Gripping a tyrosine among lysines: a nanobody tutorial

How do you hold a tyrosine that stands on a helix, with alanine and a second tyrosine close by and lysines all around? That is the puzzle set by this patch of the ribosomal subunit interface protein from Sneathia. The binder is a nanobody, which grips mainly through three loops, CDR1 to CDR3. Structures and outcomes here are all computed, so read them as a prediction model's reasonable guesses, not as measurements.

Target sequence: MNVIVSGQHLKLTDALREYAIMKCKKVLKYCNNITEVKVMLSVEKTKSEGAVHHASATIYVAGKTINVECKDKSLYSAIDAMLDIMVRQVTKYKEIKNKK

Starting nanobody sequence: QVQLQESGGGLVQAGGSLRLSCAASGNTFGIEFMGWYRQAPGKERELVAGILDNGNTAYADSVKGRFTISRDNAKNTVYLQMNSLKPEDTAVYYCAVQAATDDDGLDLEDYWGQGTQVTVSS

Structure prediction before any mutation:
Amino acid sequence: MNVIVSGQHLKLTDALREYAIMKCKKVLKYCNNITEVKVMLSVEKTKSEGAVHHASATIYVAGKTINVECKDKSLYSAIDAMLDIMVRQVTKYKEIKNKK
Amino acid sequence: QVQLQESGGGLVQAGGSLRLSCAASGNTFGIEFMGWYRQAPGKERELVAGILDNGNTAYADSVKGRFTISRDNAKNTVYLQMNSLKPEDTAVYYCAVQAATDDDGLDLEDYWGQGTQVTVSS
């Protein structure tokens, strides 16, 4: 499985990139058919909330894609929330695929 | 700016234990992530364990169950308890944190310790 991390409107540091890679690799425990995960991290400054940190992932499995996104008050928290959503979505994908 | 002071490395026999410490000082406001990385000769630096200020942790599969990361937020200090050490754990271990370089907390920079050698003999 290949994990690619990109940043938009932020400096993607080595520590942040490696944290995202390590977290995303955990998804293999729930679905071993995943070939690639593309992660995009971004920060958006808003009028009402200050900085909003965004993490999104495109999960490539068996020639199909699963898209996940979330927002949080820090990039690390957004990555953690993204992993939880990724796990739920790949589990749902497997359940649907196993049904007739 | 953030300064990191590491300690606790050394030579140990396989099966032994070591405890690494890293204290962050300077402009430490808002440090969320603290982590330990390692680099063995001829290999890329890899994240070993990370911990957030809310207590959430991440571990490399190769160390899960053997290593425990913890932190003292009041002291801005992160610890790595390394048990059941194996020769393949031999590496230079680096402490890393991220800190903001601007008033809004949007520009993050990595700060790295000098590294401490851990050598596990068979």

Numbering simply runs along each chain. The tyrosine is the target's Tyr76. In the starting model, the binder's Glu32, Phe33, Leu52 and Gln98 all touch it. Elsewhere, binder acids pair with target lysines: Asp104 with Lys45, Asp61 with Lys29. Every swap below is in the binder, and each is compared with the template, the best design so far.

1. Two CDR3 acids change together: Asp104→Glu and Asp110→Tyr. Asp104 forms a salt bridge with the target's Lys45. Asp110 hydrogen-bonds to Thr13 and to the backbone of Asp14 and Ala15. Can a longer acid and an aromatic ring do these jobs? The pair is predicted to impair binding, and the template stays. The model gives neither new side chain a reliable position. Tyrosine lacks the charge and compact shape of aspartate, which may matter, but the two swaps can't be separated.

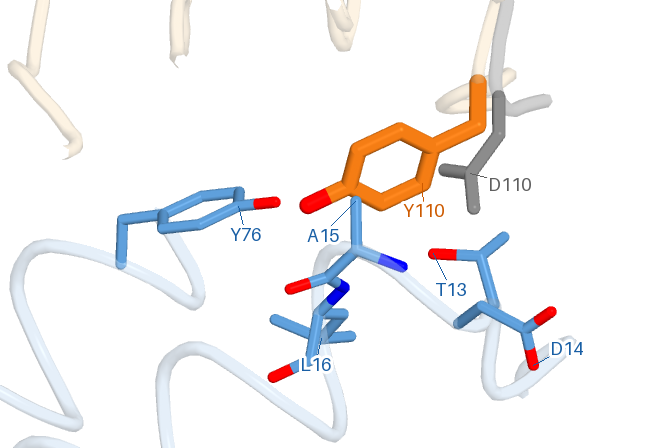
Asp110→Tyr laid onto the earlier design's pose, with the old side chain gray, the new one orange and the target's Thr13, Asp14, Ala15, Leu16 and Tyr76 blue. Dashes in these pictures mark polar contacts in a single prediction; the text counts only contacts that most of the models share.

2. Now try Leu106→Trp with Asp110→Thr, both in CDR3. Leu106 rests against the target's Val43 and Ala51, while Asp110 holds the contacts just described. Does more aromatic surface make up for a smaller polar group? Predicted binding is weaker, so the template is unchanged. Neither new residue is placed dependably. Tryptophan's bulk may be hard to fit beside Val43, though the loss could equally come from position 110.

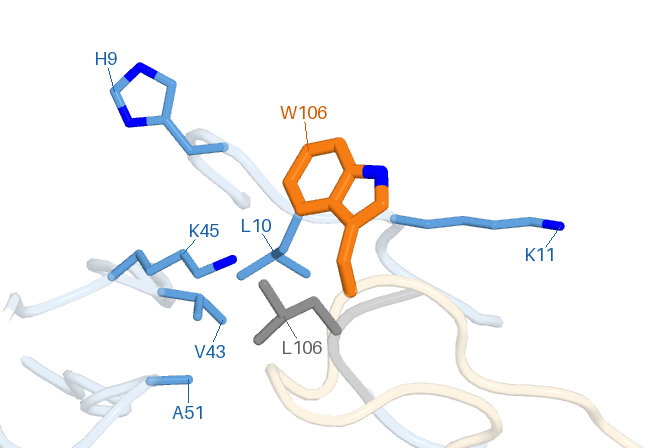
Leu106→Trp, with the target's His9, Leu10, Lys11, Val43, Lys45 and Ala51.

3. What if the CDR1 aromatic becomes tiny and polar, Phe33→Ser? Phe33 lies against the target's Ala15, Tyr19 and Tyr76. The variant is expected to be a weaker binder, and the template stands. The serine's own contacts can't be read with confidence, but a small polar group probably can't replace the greasy surface that phenylalanine offers two tyrosines.

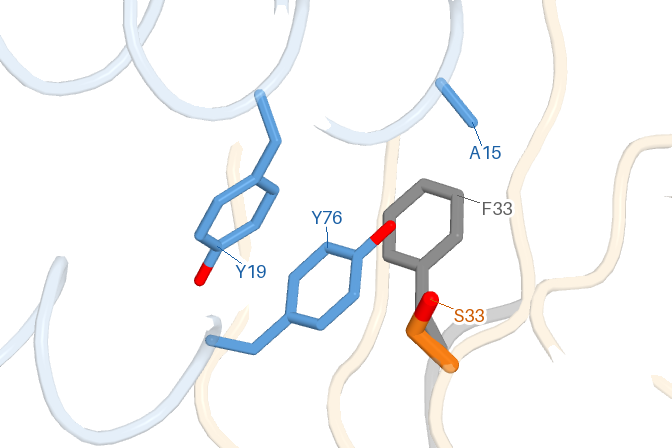
Phe33→Ser laid onto the earlier design's pose, with the target's Ala15, Tyr19 and Tyr76.

4. CDR2 takes two swaps, Ala58→Trp and Tyr59→Gln. Ala58 nestles against the target's Tyr19, Met22 and Lys23; Tyr59 only grazes Met22 and Lys26. Would a large ring at 58 gain grip? Predicted affinity falls, and the template is kept. The new side chains have no trustworthy placement. Tryptophan may simply be too big for a spot that held alanine, but the loss of Tyr59 could contribute.

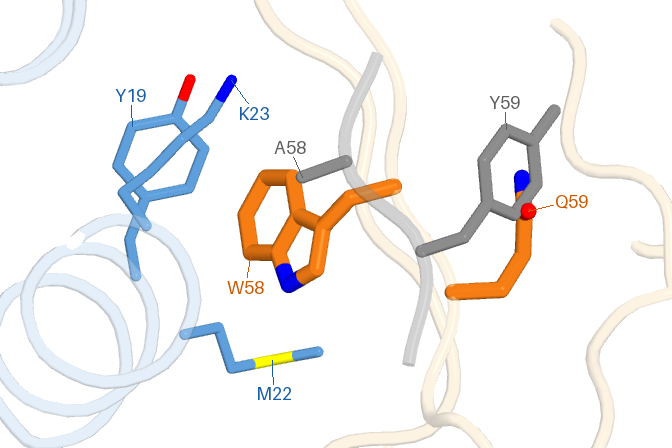
Ala58→Trp and Tyr59→Gln, with the target's Tyr19, Met22 and Lys23.

5. Back in CDR1, consider Glu32→Gln with Phe33→Met. Glu32 hydrogen-bonds to the target's Ser74 and Ser77 and touches Tyr76; Phe33 covers Ala15, Tyr19 and Tyr76. Is it wise to give up a charge and a ring at once? The pair is predicted to improve binding, and it becomes the template. Yet the listed contacts shrink: Gln32 skims Ser74 and Tyr76, and Met33 keeps only Tyr76. Trp112 does gain Ala15, while Asn56 loses its hydrogen bond to Asp80. The contacts don't explain the gain, and neither swap can claim it alone.

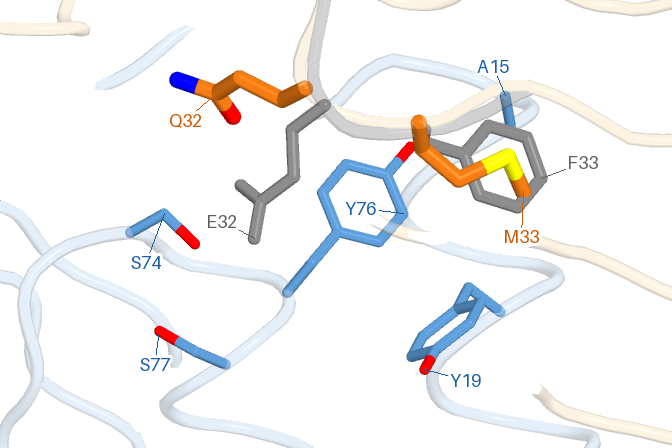
Glu32→Gln and Phe33→Met, with the target's Ala15, Tyr19, Ser74, Tyr76 and Ser77.

6. Can position 106 accept a ring that also carries a hydroxyl, Leu106→Tyr? In the current template, Leu106 leans on the target's Val43. Predicted binding is about level, so the template remains. Tyr106 keeps Val43, adds contact with Lys45 and hydrogen-bonds to that residue's backbone. Tyrosine is both aromatic and polar, which may let it stand in for leucine here, though the added contacts bring no predicted benefit.

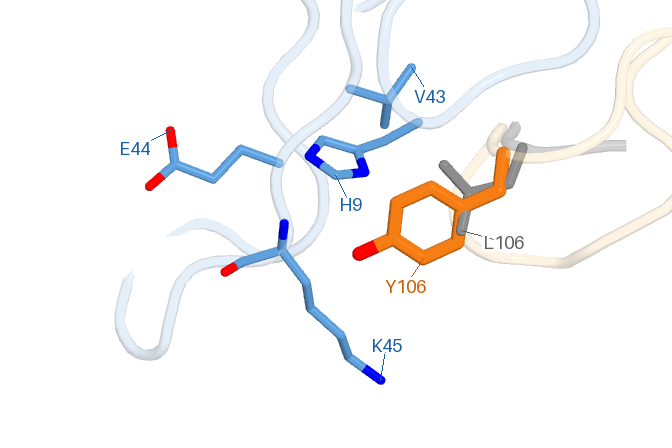
Leu106→Tyr, with the target's His9, Val43, Glu44 and Lys45.

7. Two CDR3 swaps come together: Gln98→Val and Asp110→Gln. Gln98 hydrogen-bonds to the target's Thr13 and Tyr76; Asp110 bonds to Thr13 and to the backbone of Asp14 and Ala15. What follows when both polar contacts are disturbed? Binding is predicted to be badly impaired, and the template holds. Neither new side chain settles in the model. Valine cannot hydrogen-bond through its side chain, a possible cost, but this pair alone doesn't say which swap hurts.

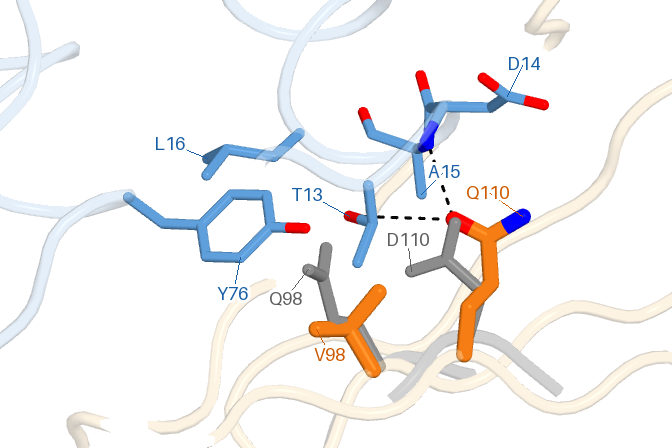
Asp110→Gln and Gln98→Val, with the target's Thr13, Asp14, Ala15, Leu16 and Tyr76.

8. Next come Gln32→His in CDR1 and Thr57→Tyr in CDR2. Gln32 lightly meets the target's Ser74 and Tyr76, and Thr57 brushes Lys23. With so little contact to lose, are rings harmless here? No: the variant is expected to be a much weaker binder, and the template stays. The new residues can't be placed reliably. Added bulk may disturb the fit, with the blame unassigned between them.

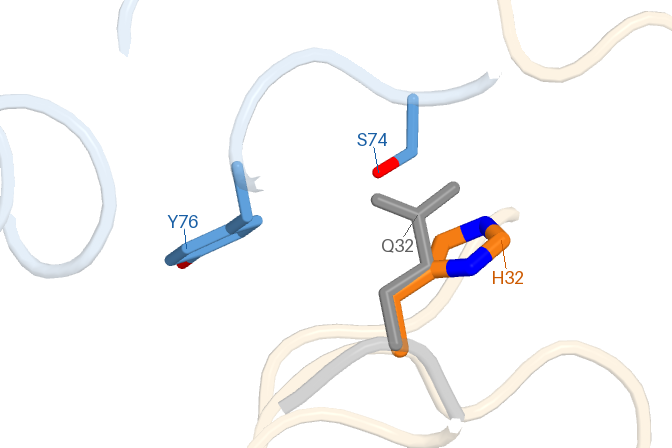
Gln32→His, with the target's Ser74 and Tyr76.

9. Position 58 gets a ring by itself, Ala58→Phe. The alanine touches the target's Tyr19. Does phenylalanine, which is good at meeting tyrosine, do better? It is predicted to impair binding, so the template is retained. Phe58 does reach both Tyr19 and Met22, but Trp112 loses Ala15. The larger side chain probably costs more in fit than it earns in contact.

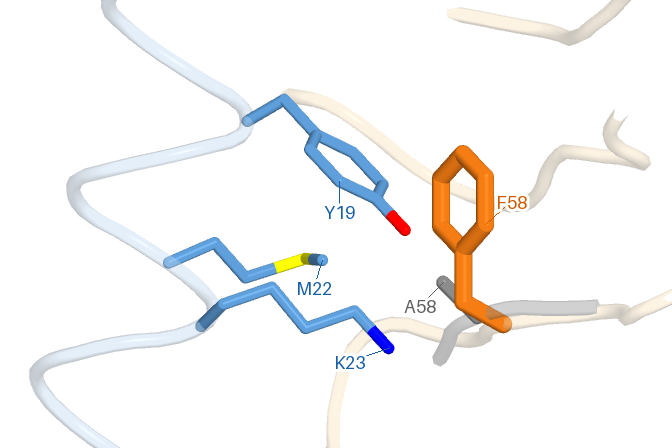
Ala58→Phe, with the target's Tyr19, Met22 and Lys23.

10. Leu52→Ile, a subtle change of shape in CDR2, is paired with Asp110→Lys, a reversal of charge in CDR3. Leu52 covers the target's Tyr19 and Tyr76; Asp110 bonds to Thr13 and the Asp14–Ala15 backbone. How much do they matter together? Predicted affinity drops sharply, and the template is untouched. The model leaves both replacements unsettled. Lysine can't offer the negative charge of aspartate, a plausible problem, but isoleucine may share the blame.

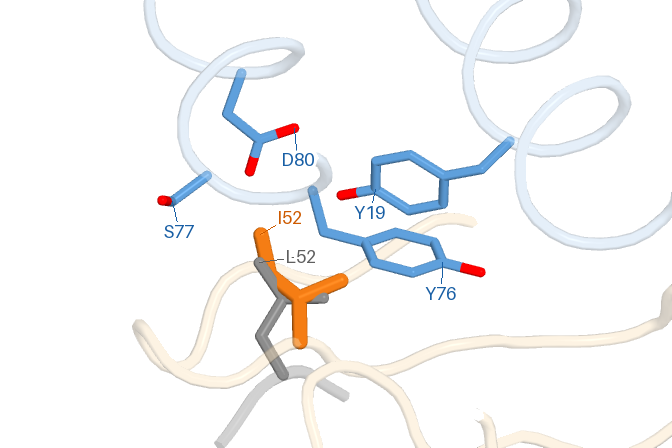
Leu52→Ile, with the target's Tyr19, Tyr76, Ser77 and Asp80.

11. What does one small hydroxyl do in CDR3, Gly105→Ser? The glycine passes close to the target's Val43 and His53 with little real contact. Predicted binding barely moves, and the template stays. Ser105 has no lasting contact of its own. Around it, Asp107 gains Lys11 while Asp104 loses its salt bridge with Lys45, so one charge pairing may offset the other.

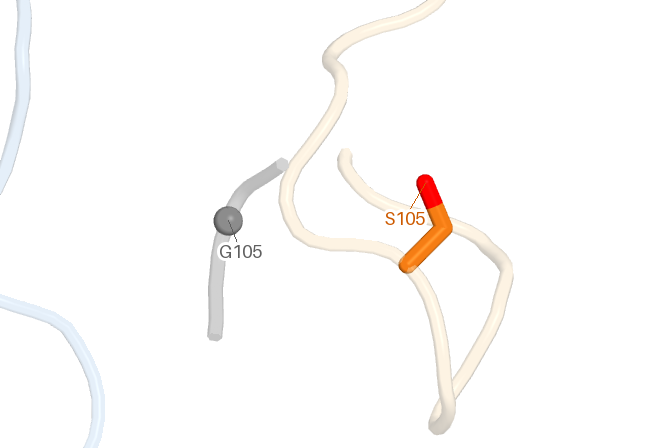
Gly105→Ser, with the old binder laid onto the new pose; no target residue is close enough to be drawn.

12. Two lightly used positions turn more polar or smaller: Gln32→Ser and Leu108→Gln. Gln32 grazes the target's Ser74 and Tyr76; Leu108 skirts Lys11, Thr13, Leu16 and Leu75. Will the model notice? Hardly, since binding is predicted to be about equal, and the template is kept. Ser32 still grazes Tyr76, and Gln108 stays near Lys11 and Thr13. Weak contacts probably leave little to lose.

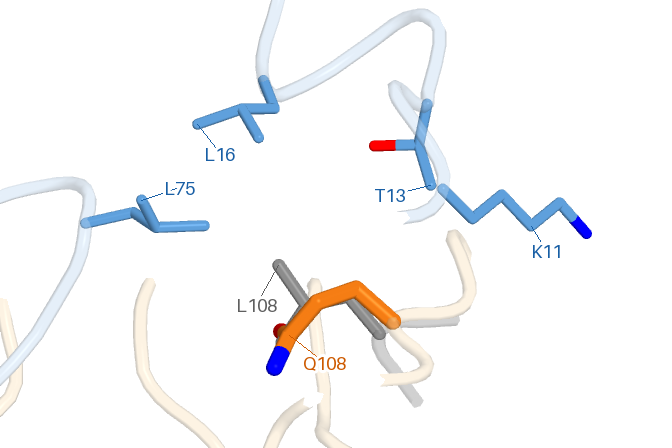
Leu108→Gln, with the target's Lys11, Thr13, Leu16 and Leu75.

13. Suppose Met33→Tyr restores a ring in CDR1 while Asp104→Ser removes a charge in CDR3. Met33 rests on the target's Tyr76, and Asp104 pairs with Lys45. Is that a fair trade? The variant is expected to be a weaker binder, and the template survives. No dependable contacts can be read for either new residue. Serine can't form the salt bridge to Lys45, a likely cost, though Tyr33 may matter as well.

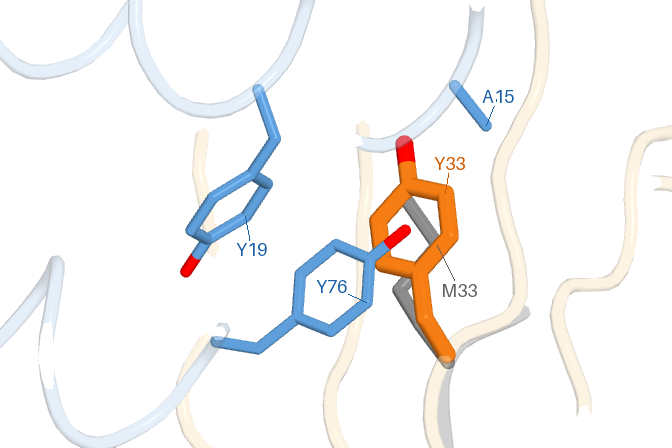
Met33→Tyr, with the target's Ala15, Tyr19 and Tyr76.

14. Asp110→Gln returns, this time alone. The aspartate still bonds to the target's Thr13 and to the backbone of Asp14 and Ala15. Is its charge essential? Apparently not: predicted binding is nearly unchanged, and the template stays. Gln110 only skims Ala15, and Tyr37 loses Ala15 and Glu18, but Asn56 regains Asp80 and Leu47 regains Glu18. Contacts gained elsewhere may make up for those lost. The heavy loss in trial 7 therefore points to Val98, or to the combination.

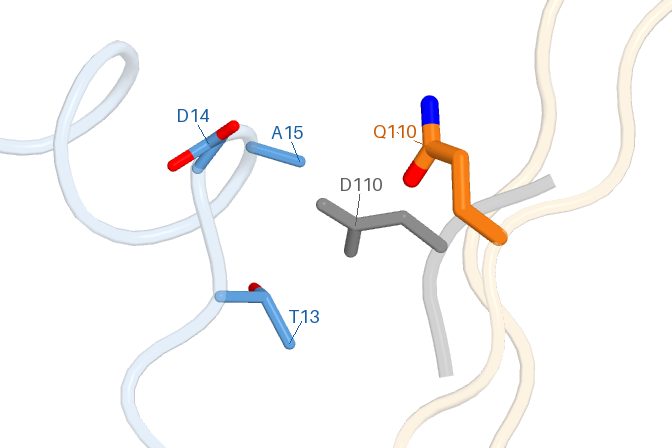
Asp110→Gln, with the target's Thr13, Asp14 and Ala15.

15. Gln98→Gly strips a CDR3 side chain away entirely. Gln98 hydrogen-bonds to the target's Thr13 and Tyr76 and lies against that tyrosine. Can losing all this be anything but costly? It can: the swap is predicted to improve binding by a large margin, and it becomes the template. Gly98 merely skims Tyr76, Leu52 gains Ser77, and Asp110 loses Thr13 and sits near the like-charged Asp14. The contacts don't account for so large a gain; glycine's small size may let the loop settle better.

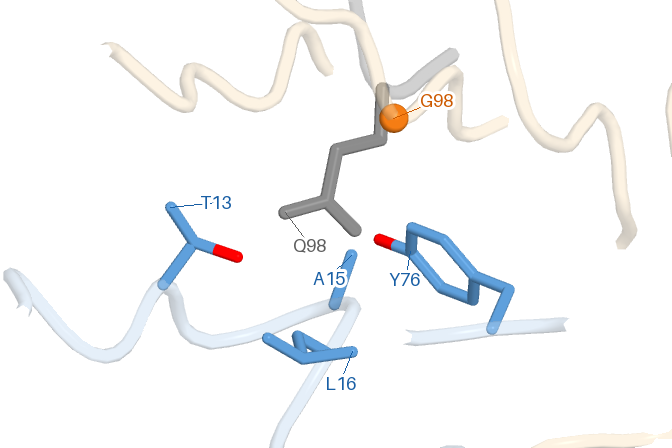
Gln98→Gly, with the target's Thr13, Ala15, Leu16 and Tyr76.

16. CDR2 now takes Leu52→Ile and Asp53→Ser. Leu52 covers the target's Tyr19, Tyr76 and Ser77, whereas Asp53 touches nothing steadily. Does isoleucine, equally greasy, serve as well? Predicted binding is weaker, and the template is final. Ile52 keeps all three contacts, but Met33 loses Tyr19 and Arg45 loses its salt bridge with Glu18. Isoleucine's different shape may shift the fit, though Asp53→Ser isn't excluded.

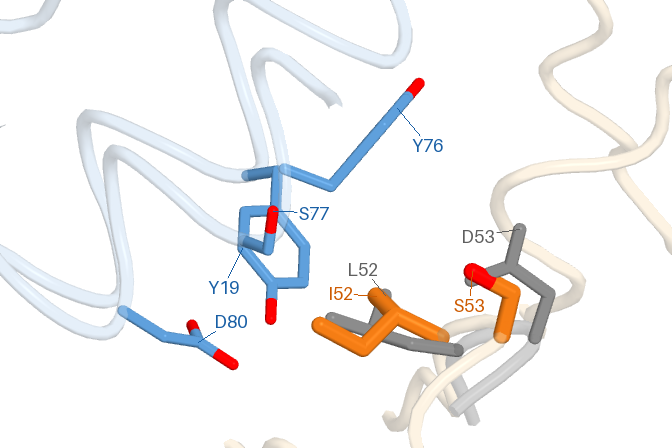
Leu52→Ile and Asp53→Ser, with the target's Tyr19, Tyr76, Ser77 and Asp80.

The overall best is the design from trial 15, which carries Glu32→Gln, Phe33→Met and Gln98→Gly. It is predicted to bind far more strongly than the start.

Final nanobody sequence: QVQLQESGGGLVQAGGSLRLSCAASGNTFGIQMMGWYRQAPGKERELVAGILDNGNTAYADSVKGRFTISRDNAKNTVYLQMNSLKPEDTAVYYCAVGAATDDDGLDLEDYWGQGTQVTVSS

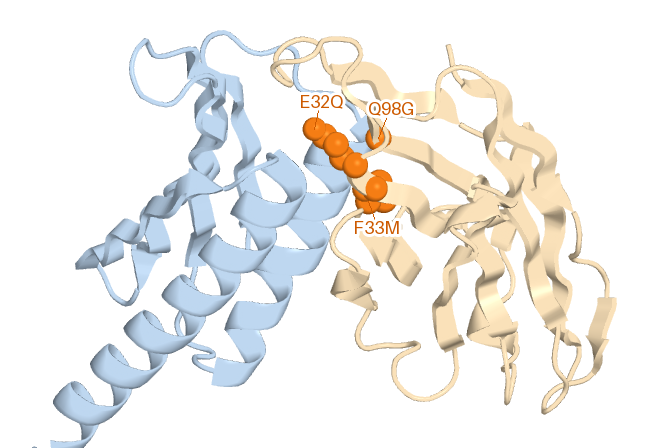
The whole final complex, with the target pale blue, the binder pale orange and the side chains that differ from the start as orange spheres.

What does this target want from a binder? For its two tyrosines, Tyr19 and Tyr76, the predictions favor greasy side chains: methionine at 33, where serine did worse, and leucine at 52, where isoleucine appeared only in weaker pairs. Position 58 should stay small, since phenylalanine alone was costly there. Position 98 favors glycine, and valine is suspect. Position 32 seems lenient toward small polar groups, while histidine fell only alongside Tyr57.

For the lysines, acids make sense: Asp104 faces Lys45, Asp61 faces Lys26 and Lys29, and Glu109 faces Lys11. How much the Asp104 pairing matters is unsettled, because the Gly105→Ser variant lost it without a predicted penalty. Arg45 answers the target's own acids, Asp14 and Glu18. Asp110 reaches the backbone nearby, yet glutamine alone is tolerated; tyrosine, threonine and lysine there appeared only in weaker pairs. At 106, leucine or tyrosine will do, and tryptophan is doubtful. Above all, avoid filling tight spots merely to add contacts: here, more contact did not reliably mean stronger predicted binding.